A nanobody against small ribosomal subunit protein uS15

The starting design was a 119-residue nanobody that lay across the helices of small ribosomal subunit protein uS15, using all three CDR loops and part of its framework. All structures here were modelled, so every effect on binding is a prediction, not a measurement.

Target: MALETSKKQEVAAKYRKHEKDTGNTEVQVALLTERIKYLTEHSKQNPKDHHSRRGLLMLVGKRKRLLDYLRRKNFDRYQQLVNELELRK

Starting nanobody: QVQLQESGGGLVQAGGSLRLSCAASERLIRLISEGWYRQAPGKEREFVATITSSGITFYADSVKGRFTISRDNAKNTVYLQMNSLKPEDTAVYYCAAEVYRGGVFLDYWGQGTQVTVSS

The predicted pose of the binder on its target:
């Protein structure tokens, strides 16, 4: 009984995450970077969770496409963002 | 059940300042980010500012240099200091938080607080 109520509340709270997607490329890259960091640590602790692993790879791909776009559109802002987020060595 | 409550909105003259607060009802475990969004009548909700769990901040270009986001972890509260307000800043301001729970990224949203900037 308590499990259904808790799960129902979590689901109800959840599935608007794309409503925070504003189209601002730097913000999207920053948020993806935090999500990628979290799922990377999760994958180290749960190496057999292939669902979360697939999700991680999708986030990495999305971040790459956004970074490629930013690099073409404004190289200085791209370079500043990469430095701030400590991406690429 | 996490609830977010905004406060600090109101009416202010152009050039003035307001400080918005967003208090979480409990500590946010597995926090990814917290932020502020706004929606003016007839417009889409737009990003204002975010602070990541690691403390990195980002701002919309329209508010850079005028707005400052900060977090007080001890109070489970995020603030938005708004200086040099303009009539175009008039909107309902929403607080949001993103956490990782149950194998998914979840968003919590406040109910919004009205900010009105008169010319």
């Amino acid at each position: 009984m308590a499990l259904e109520t808790s799960k129902k509340q979590e689901v109800a709270a959840k599935y608007r995450k794309h409503e925070k997607d504003t189209g601002n490329t730097e913000v999207q890259v920053a948020l993806l970077t935090e999500r990628i960091k979290y799922l990377t640590e999760h994958s180290k602790q749960n190496p057999k969770d292939h669902h979360s692993r697939r999700g991680l790879l999708m986030l990495v791909g999305k971040r790459k496409r956004l970074l490629d776009y930013l690099r073409r559109k404004n190289f200085d802002r791209y370079q500043q963002l990469v430095n701030e987020l400590e991406l690429r060595k | 059940q996490v609830q977010l409550q905004e406060s600090g909105g109101g009416l202010v003259q152009a050039g003035g300042s307001l400080r918005l607060s967003c208090a979480a009802s409990e500590r946010l475990i597995r926090l990814i980010s917290e932020g502020w969004y706004r929606q003016a009548p007839g417009k889409e909700r737009e990003f204002v500012a975010t602070i990541t769990s690691s403390g990195i901040t980002f701002y919309a270009d329209s508010v850079k240099g005028r707005f400052t986001i900060s977090r007080d972890n001890a109070k489970n509260t995020v603030y938005l200091q708004m200086n040099s307000l303009k009539p175009e800043d008039t909107a309902v301001y929403y607080c949001a938080a993103e956490v990782y729970r149950g194998g998914v990224f979840l968003d919590y949203w406040g109910q919004g607080t009205q900010v009105t900037v008169s010319s």

Numbering runs sequentially along each chain, not by an antibody scheme. In CDR1, Arg30 and Ile32 rested on target Tyr38. In CDR2, Thr52, Ser53 and Ser54 gathered around target Glu34, while Ile56 and Phe58 lay against target Leu85. From CDR3, Glu98 made a salt bridge to target Arg35, and Tyr100 and Phe105 covered target Leu39. In the framework, Phe47 met target Val27, and Asp61 and Lys64 sat near target Arg77.

In the first candidate, modelling suggested that changing the nanobody's tyrosine 100 to leucine enhanced recognition of the target. Leucine kept the ring's contacts with target Tyr38 and Leu39, and its smaller size may have let the nanobody settle better. As the pose shifted, Ile32 reached target Arg35, Ser53 hydrogen-bonded to target Tyr38 and Phe58 met target Val27. Target Arg77 lost both its salt bridge and its like-charge contact with the framework. This became the running best.

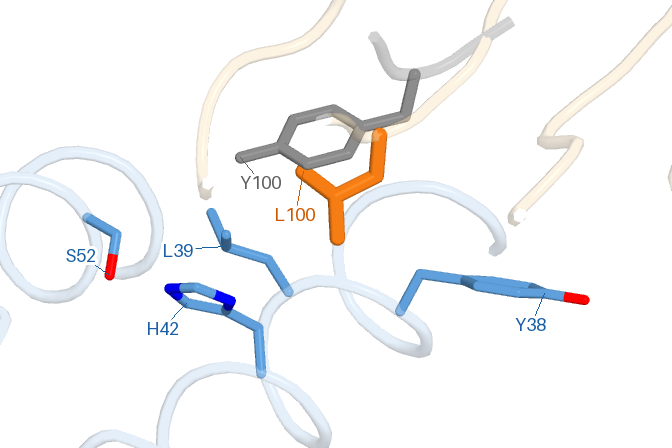
Tyrosine 100 to leucine, with the old side chain gray, the new one orange, and target Tyr38, Leu39, His42 and Ser52 blue. In every panel, a dashed line is a polar contact in that particular model; some don't hold up in repeat predictions, and the text doesn't count them.

The predicted effect of isoleucine 32 to lysine was strongly unfavorable. Isoleucine had nestled against target Glu34, Arg35 and Tyr38, whereas the variant could not be placed reliably. A charge in that snug spot, beside an arginine, was probably costly.

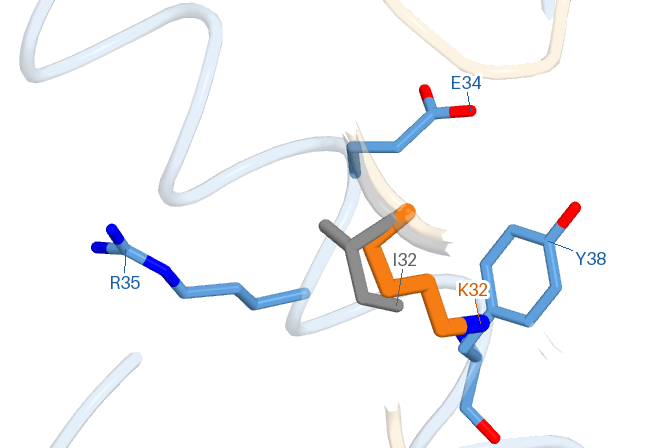
Isoleucine 32 to lysine, laid onto the earlier pose beside target Glu34, Arg35 and Tyr38.

Relative to the running best, isoleucine 56 to leucine improved computed binding. Ile56 no longer had a consistent partner, and leucine just grazed target Glu84 and Leu85. Branching farther from the backbone may suit this patch, though such light contact hardly explains the gain, especially as Lys64 moved back near target Arg77. The substitution was carried forward.

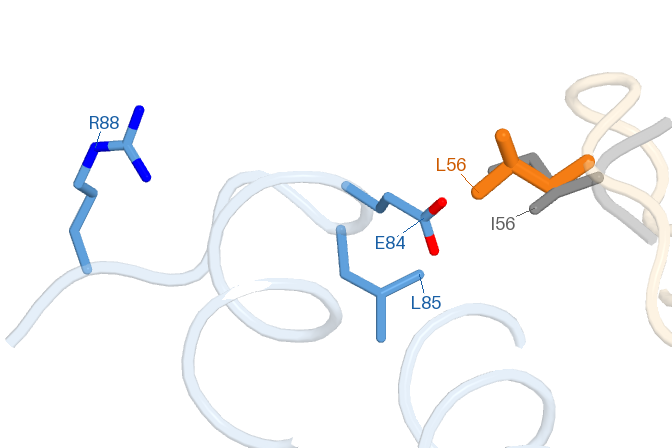
Isoleucine 56 to leucine, with target Glu84, Leu85 and Arg88.

With serine 53 to glycine and glycine 103 to asparagine together, predicted binding was improved. Position 53 gave up its hydrogen bonds to target Glu34 and Tyr38. Where Gly103 had only skimmed the surface, asparagine lay against target His42 and hydrogen-bonded to target Asp49. The Gly102 backbone also bonded to that histidine, and Leu56 settled onto target Glu84 and Leu85, although Glu98 lost some packing against target Arg35. Both substitutions joined the running best.

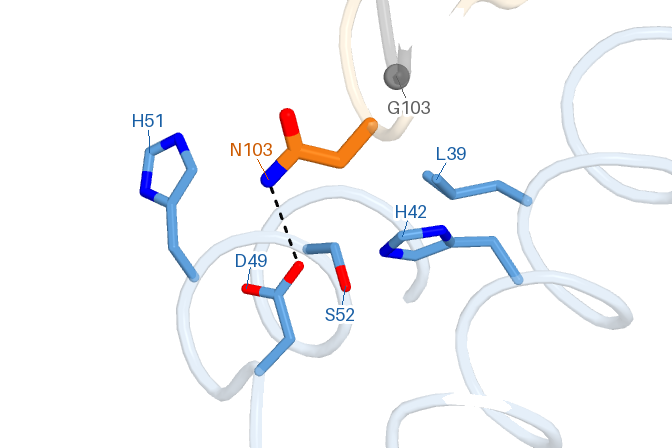
Glycine 103 to asparagine, with target Leu39, His42, Asp49, His51 and Ser52.

Carrying arginine 30 to methionine and aspartate 107 to tyrosine, the nanobody was expected to attach less firmly. Methionine still leaned on target Tyr38, but position 107 traded a backbone hydrogen bond with target Ser6 for a glancing contact with target Arg35. Either substitution could have been responsible, and neither was kept.

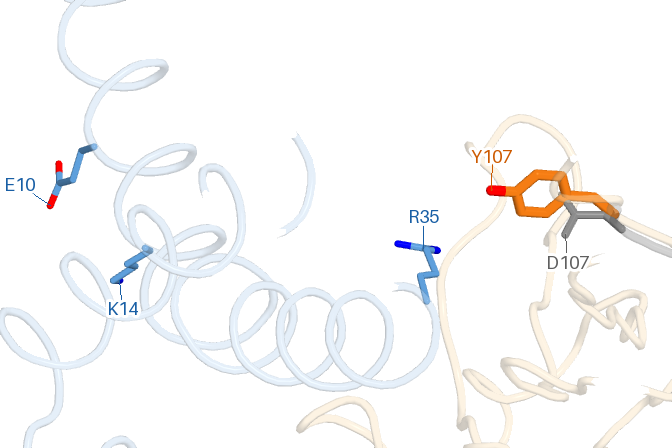
Aspartate 107 to tyrosine, with target Glu10, Lys14 and Arg35.

Serine 54 to methionine with leucine 56 to phenylalanine rendered the nanobody a less potent binder in the model. Methionine lay against target Glu34 and kept the backbone hydrogen bond, but could not replace the one from serine's hydroxyl. Phenylalanine covered target Glu84 and Leu85, as leucine had. The missing hydroxyl is a plausible cause, though the bulkier ring cannot be excluded.

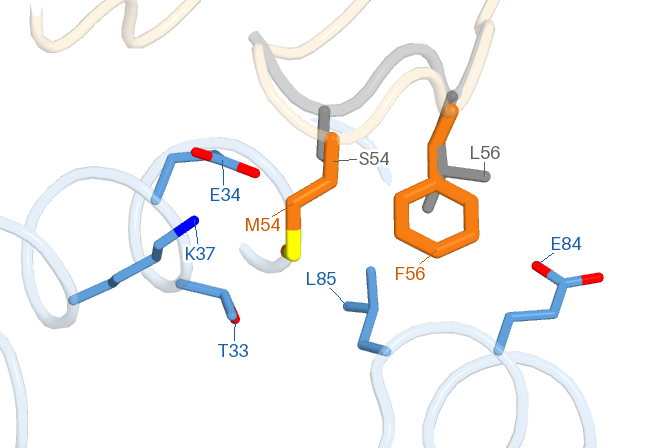
Serine 54 to methionine and leucine 56 to phenylalanine, with target Glu34, Lys37, Glu84 and Leu85.

The model suggested that returning glycine 53 to serine hindered recognition. Serine restored a hydrogen bond to target Glu34, which glycine only brushed, and framework Tyr37 met target Lys14, but Ser54 lost its backbone bond to the glutamate. This reversal isolated a contribution from glycine, whose flexibility may let the loop present its neighbour better.

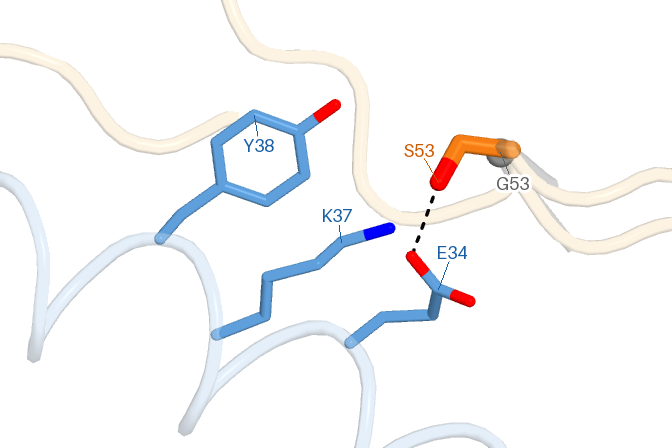
Glycine 53 to serine, with target Glu34, Lys37 and Tyr38.

For isoleucine 32 to histidine with glutamate 98 to leucine, the computed effect was unfavorable. Isoleucine's packing and the salt bridge to target Arg35 both disappeared. The nanobody adopted a different pose, with Leu98 against target Leu31 and His32 scarcely reaching it, suggesting that one or both original residues helped set the orientation.

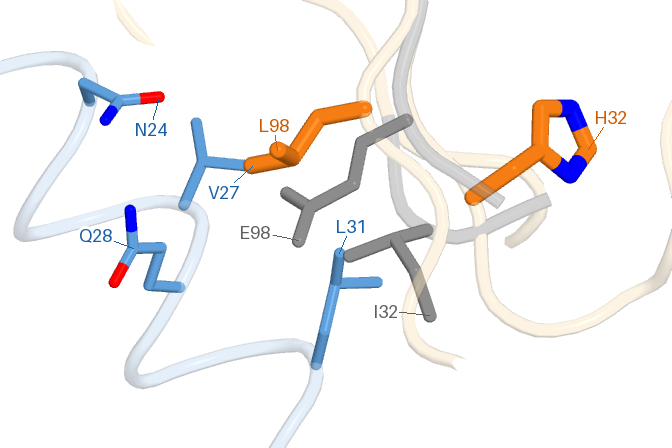
Isoleucine 32 to histidine and glutamate 98 to leucine, with the old binder laid onto the new pose near target Asn24, Val27, Gln28 and Leu31.

Against the running best, leucine 31 to phenylalanine with aspartate 107 to arginine sharply reduced predicted binding. Position 31, previously peripheral, gained a backbone hydrogen bond to target Tyr38, but Arg30 slipped off that ring and Phe58 left target Val27. Arg107 lost the bond to target Ser6 and brought its positive charge near target Arg35. Repulsion and lost packing may have outweighed the gains, which included a salt bridge from Asp61 to target Arg77.

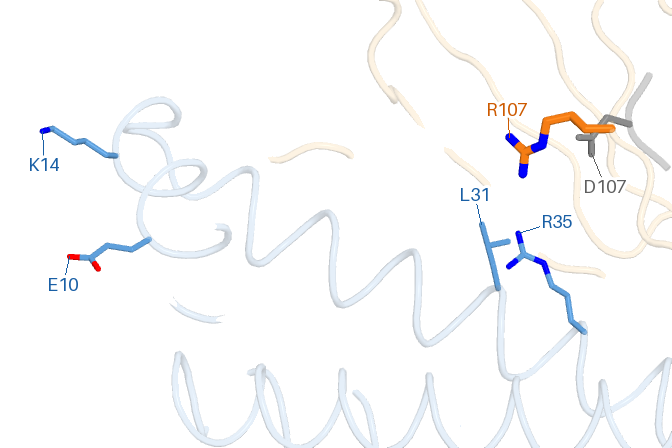
Aspartate 107 to arginine, with target Glu10, Lys14, Leu31 and Arg35.

Modelled binding under arginine 30 to alanine and leucine 56 to aspartate was severely impaired. Alanine still touched target Tyr38, but aspartate largely withdrew from target Glu84 and Leu85, and a new hydrogen bond from Ser54 to target Lys37 did not compensate. A carboxylate should be a poor match for that acidic and greasy patch, although shortening Arg30 may also have mattered.

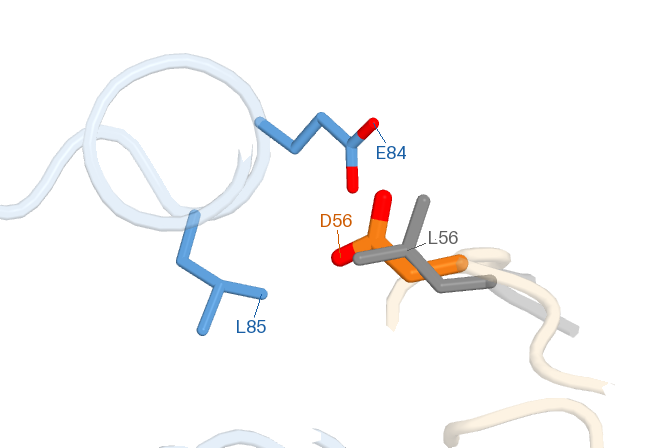
Leucine 56 to aspartate, with target Glu84 and Leu85.

With isoleucine 32 to threonine and aspartate 107 to tyrosine, the nanobody was predicted to hold on much less firmly. Threonine kept isoleucine's partners but offered them less nonpolar surface. Position 107 exchanged its bond to target Ser6 for contact with target Lys8, and Phe105 came away from target Leu59. Weaker hydrophobic packing is a reasonable reading, but the two substitutions cannot be separated.

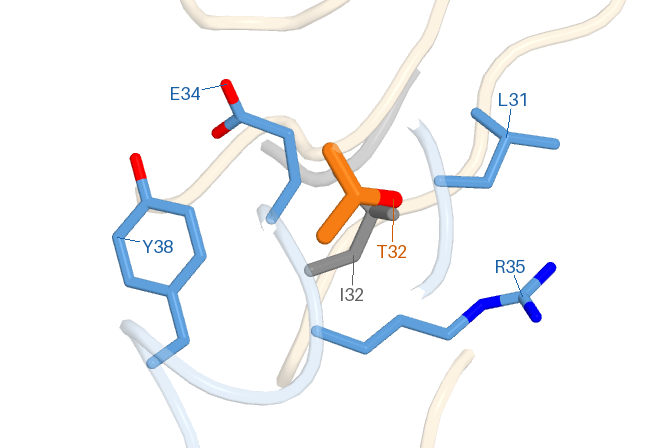
Isoleucine 32 to threonine, with target Leu31, Glu34, Arg35 and Tyr38.

Threonine 52 to arginine made the nanobody a far weaker binder in the calculation. Threonine had sat against target Glu34, and with arginine no dependable pose emerged. Despite the complementary charge, there was probably no room for so long a side chain.

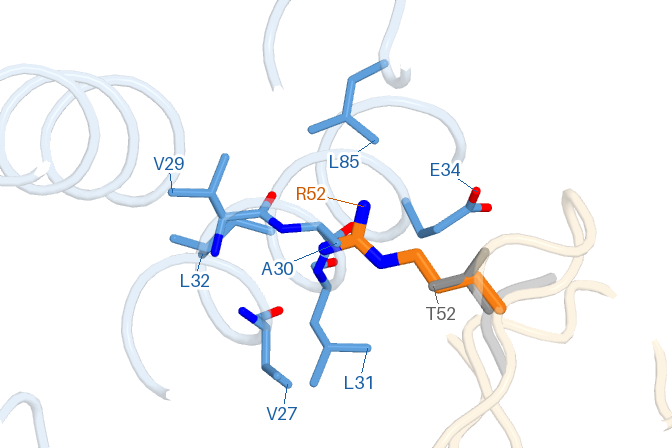
Threonine 52 to arginine, laid onto the earlier pose near target Val27, Ala30, Leu31, Glu34 and Leu85.

Modelling indicated that glutamate 98 to isoleucine with glycine 102 to arginine greatly hindered recognition. One removed the salt-bridge partner of target Arg35, and the other added bulk where the backbone had bonded to target His42. The candidate had no trustworthy placement to show which mattered more.

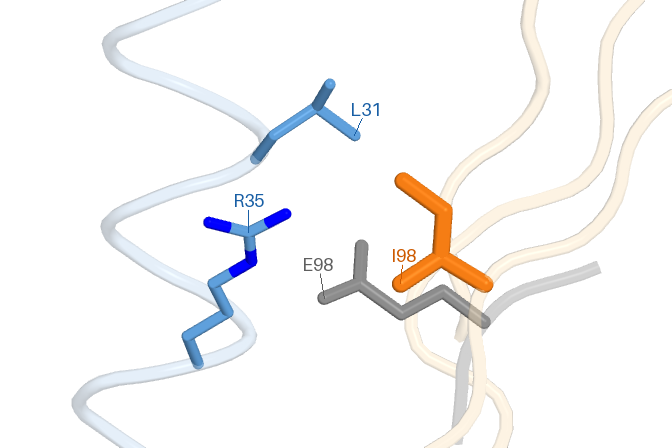
Glutamate 98 to isoleucine, with target Leu31 and Arg35.

The computed effect of arginine 30 to tryptophan was highly unfavorable. The indole retained arginine's contact with target Tyr38 and extended to target Glu41 and His42 as the pose shifted. These contacts do not explain the loss.

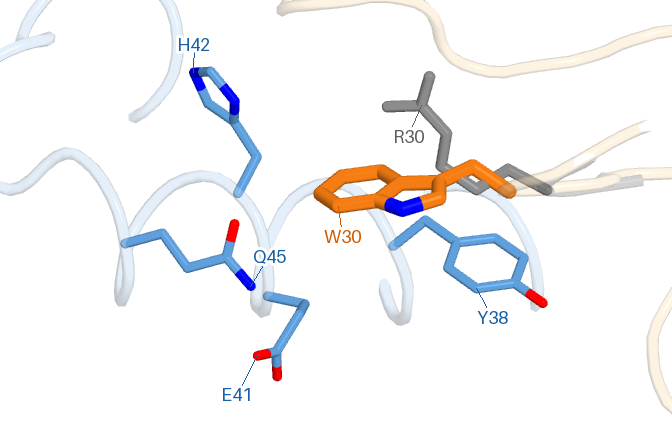
Arginine 30 to tryptophan, with target Tyr38, Glu41, His42 and Gln45.

Compared with the running best, aspartate 107 to lysine did essentially nothing to predicted binding. The backbone hydrogen bond to target Ser6 went, and lysine found no lasting partner, so that bond apparently contributed little. Aspartate stayed.

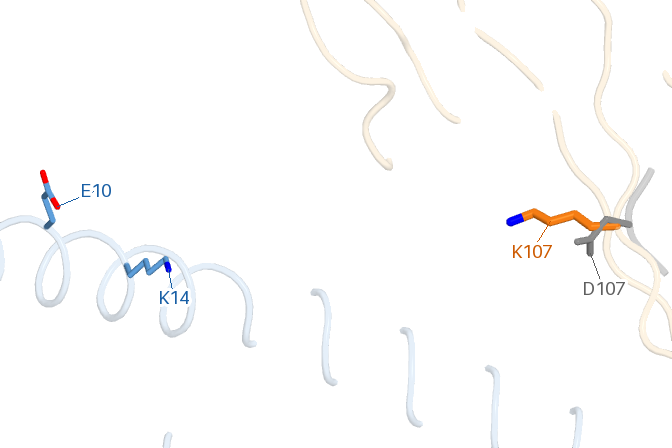
Aspartate 107 to lysine, with target Glu10 and Lys14.

Under aspartate 107 to serine, modelled binding was preserved. Serine likewise let go of target Ser6 without settling elsewhere, consistent with a position at the rim of the interface. The running best was unchanged.

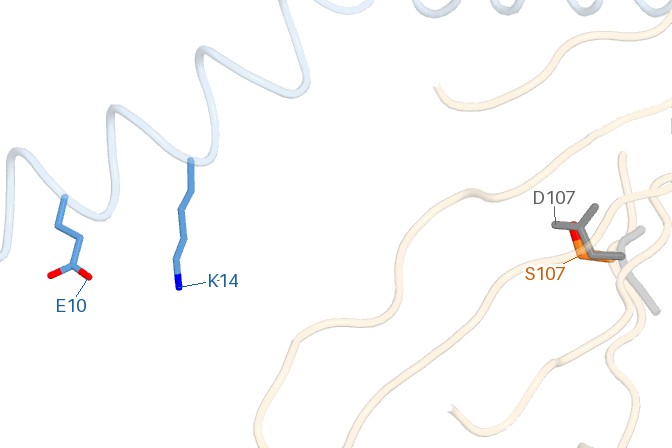
Aspartate 107 to serine, with target Glu10 and Lys14.

Carrying leucine 100 to lysine and aspartate 107 to serine, the nanobody was expected to attach less firmly. Lysine kept target Tyr38 but lost target Leu39, and Ser107 again had no stable partner. Gly102 and Asn103 lost their hold on target His42, as did Leu56 on target Leu85. Since the serine alone had been neutral, the likelier cause was placing a charge on a hydrophobic patch.

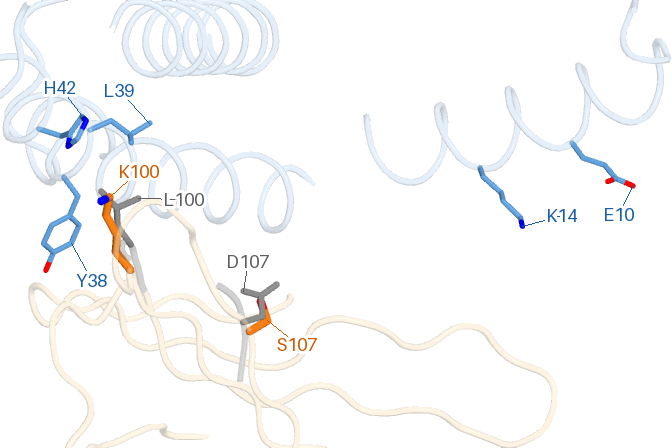
Leucine 100 to lysine and aspartate 107 to serine, with target Glu10, Lys14, Tyr38, Leu39 and His42.

Isoleucine 32 to tyrosine left the nanobody far less potent in predicted binding, with no convincing pose. The space that isoleucine filled among target Glu34, Arg35 and Tyr38 was probably too tight for the ring.

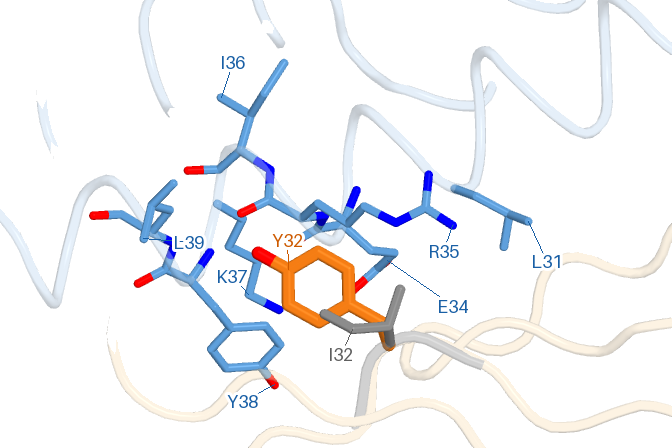
Isoleucine 32 to tyrosine, laid onto the earlier pose near target Leu31, Glu34, Arg35 and Tyr38.

The model suggested that aspartate 107 to asparagine did not appreciably affect recognition. The bond to target Ser6 was lost and nothing persistent replaced it, again implying that the negative charge was dispensable. The substitution was not adopted.

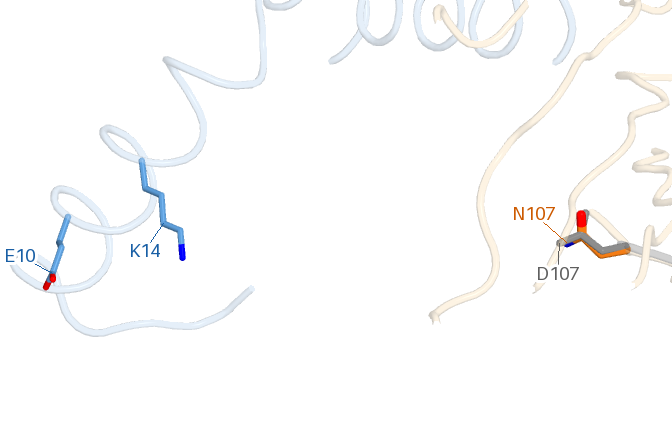
Aspartate 107 to asparagine, with target Glu10 and Lys14.

The best design overall was the fourth candidate, combining tyrosine 100 to leucine, isoleucine 56 to leucine, serine 53 to glycine and glycine 103 to asparagine. Its predicted binding was far better than the starting design's, although its interface was modelled with only moderate confidence.

Final nanobody: QVQLQESGGGLVQAGGSLRLSCAASERLIRLISEGWYRQAPGKEREFVATITGSGLTFYADSVKGRFTISRDNAKNTVYLQMNSLKPEDTAVYYCAAEVLRGNVFLDYWGQGTQVTVSS

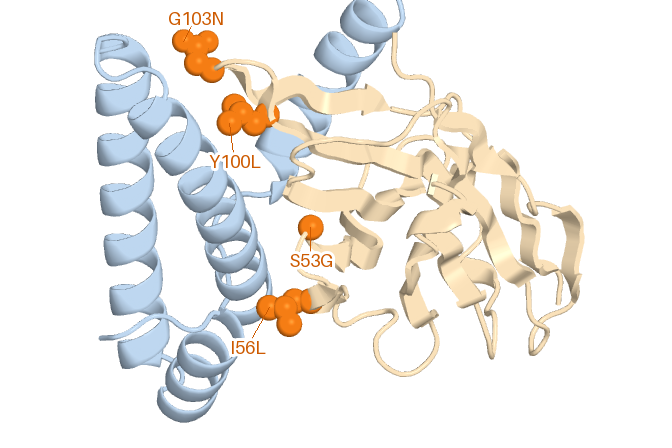
The final complex, with the target pale blue, the nanobody pale orange and the side chains that differ from the start as orange spheres.

The predictions favor a binder that fits closely along the target helix bearing Glu34, Arg35, Tyr38, Leu39 and His42. On the nanobody, that means aliphatic side chains at Ile32 and Leu100, supported by Phe105, with Arg30 on target Tyr38 and Glu98 opposite target Arg35, though the glutamate was never changed alone. Around target Glu34 they favor small residues: a compact Thr52, a flexible Gly53 and probably the hydroxyl of Ser54. On the flanks, Leu56 suits target Glu84 and Leu85, while Gly102 and Asn103 offer hydrogen bonds to target His42 and Asp49.

They argue against charged, polar or aromatic replacements at binder position 32, arginine at 52, tryptophan at 30, and probably an acid at 56 or a base at 100. Position 107 tolerated lysine, serine and asparagine without gain, while tyrosine and arginine there appeared only in pairs that fared worse. Throughout, modest side chains that let the loops seat well were favored over large ones that reached farther.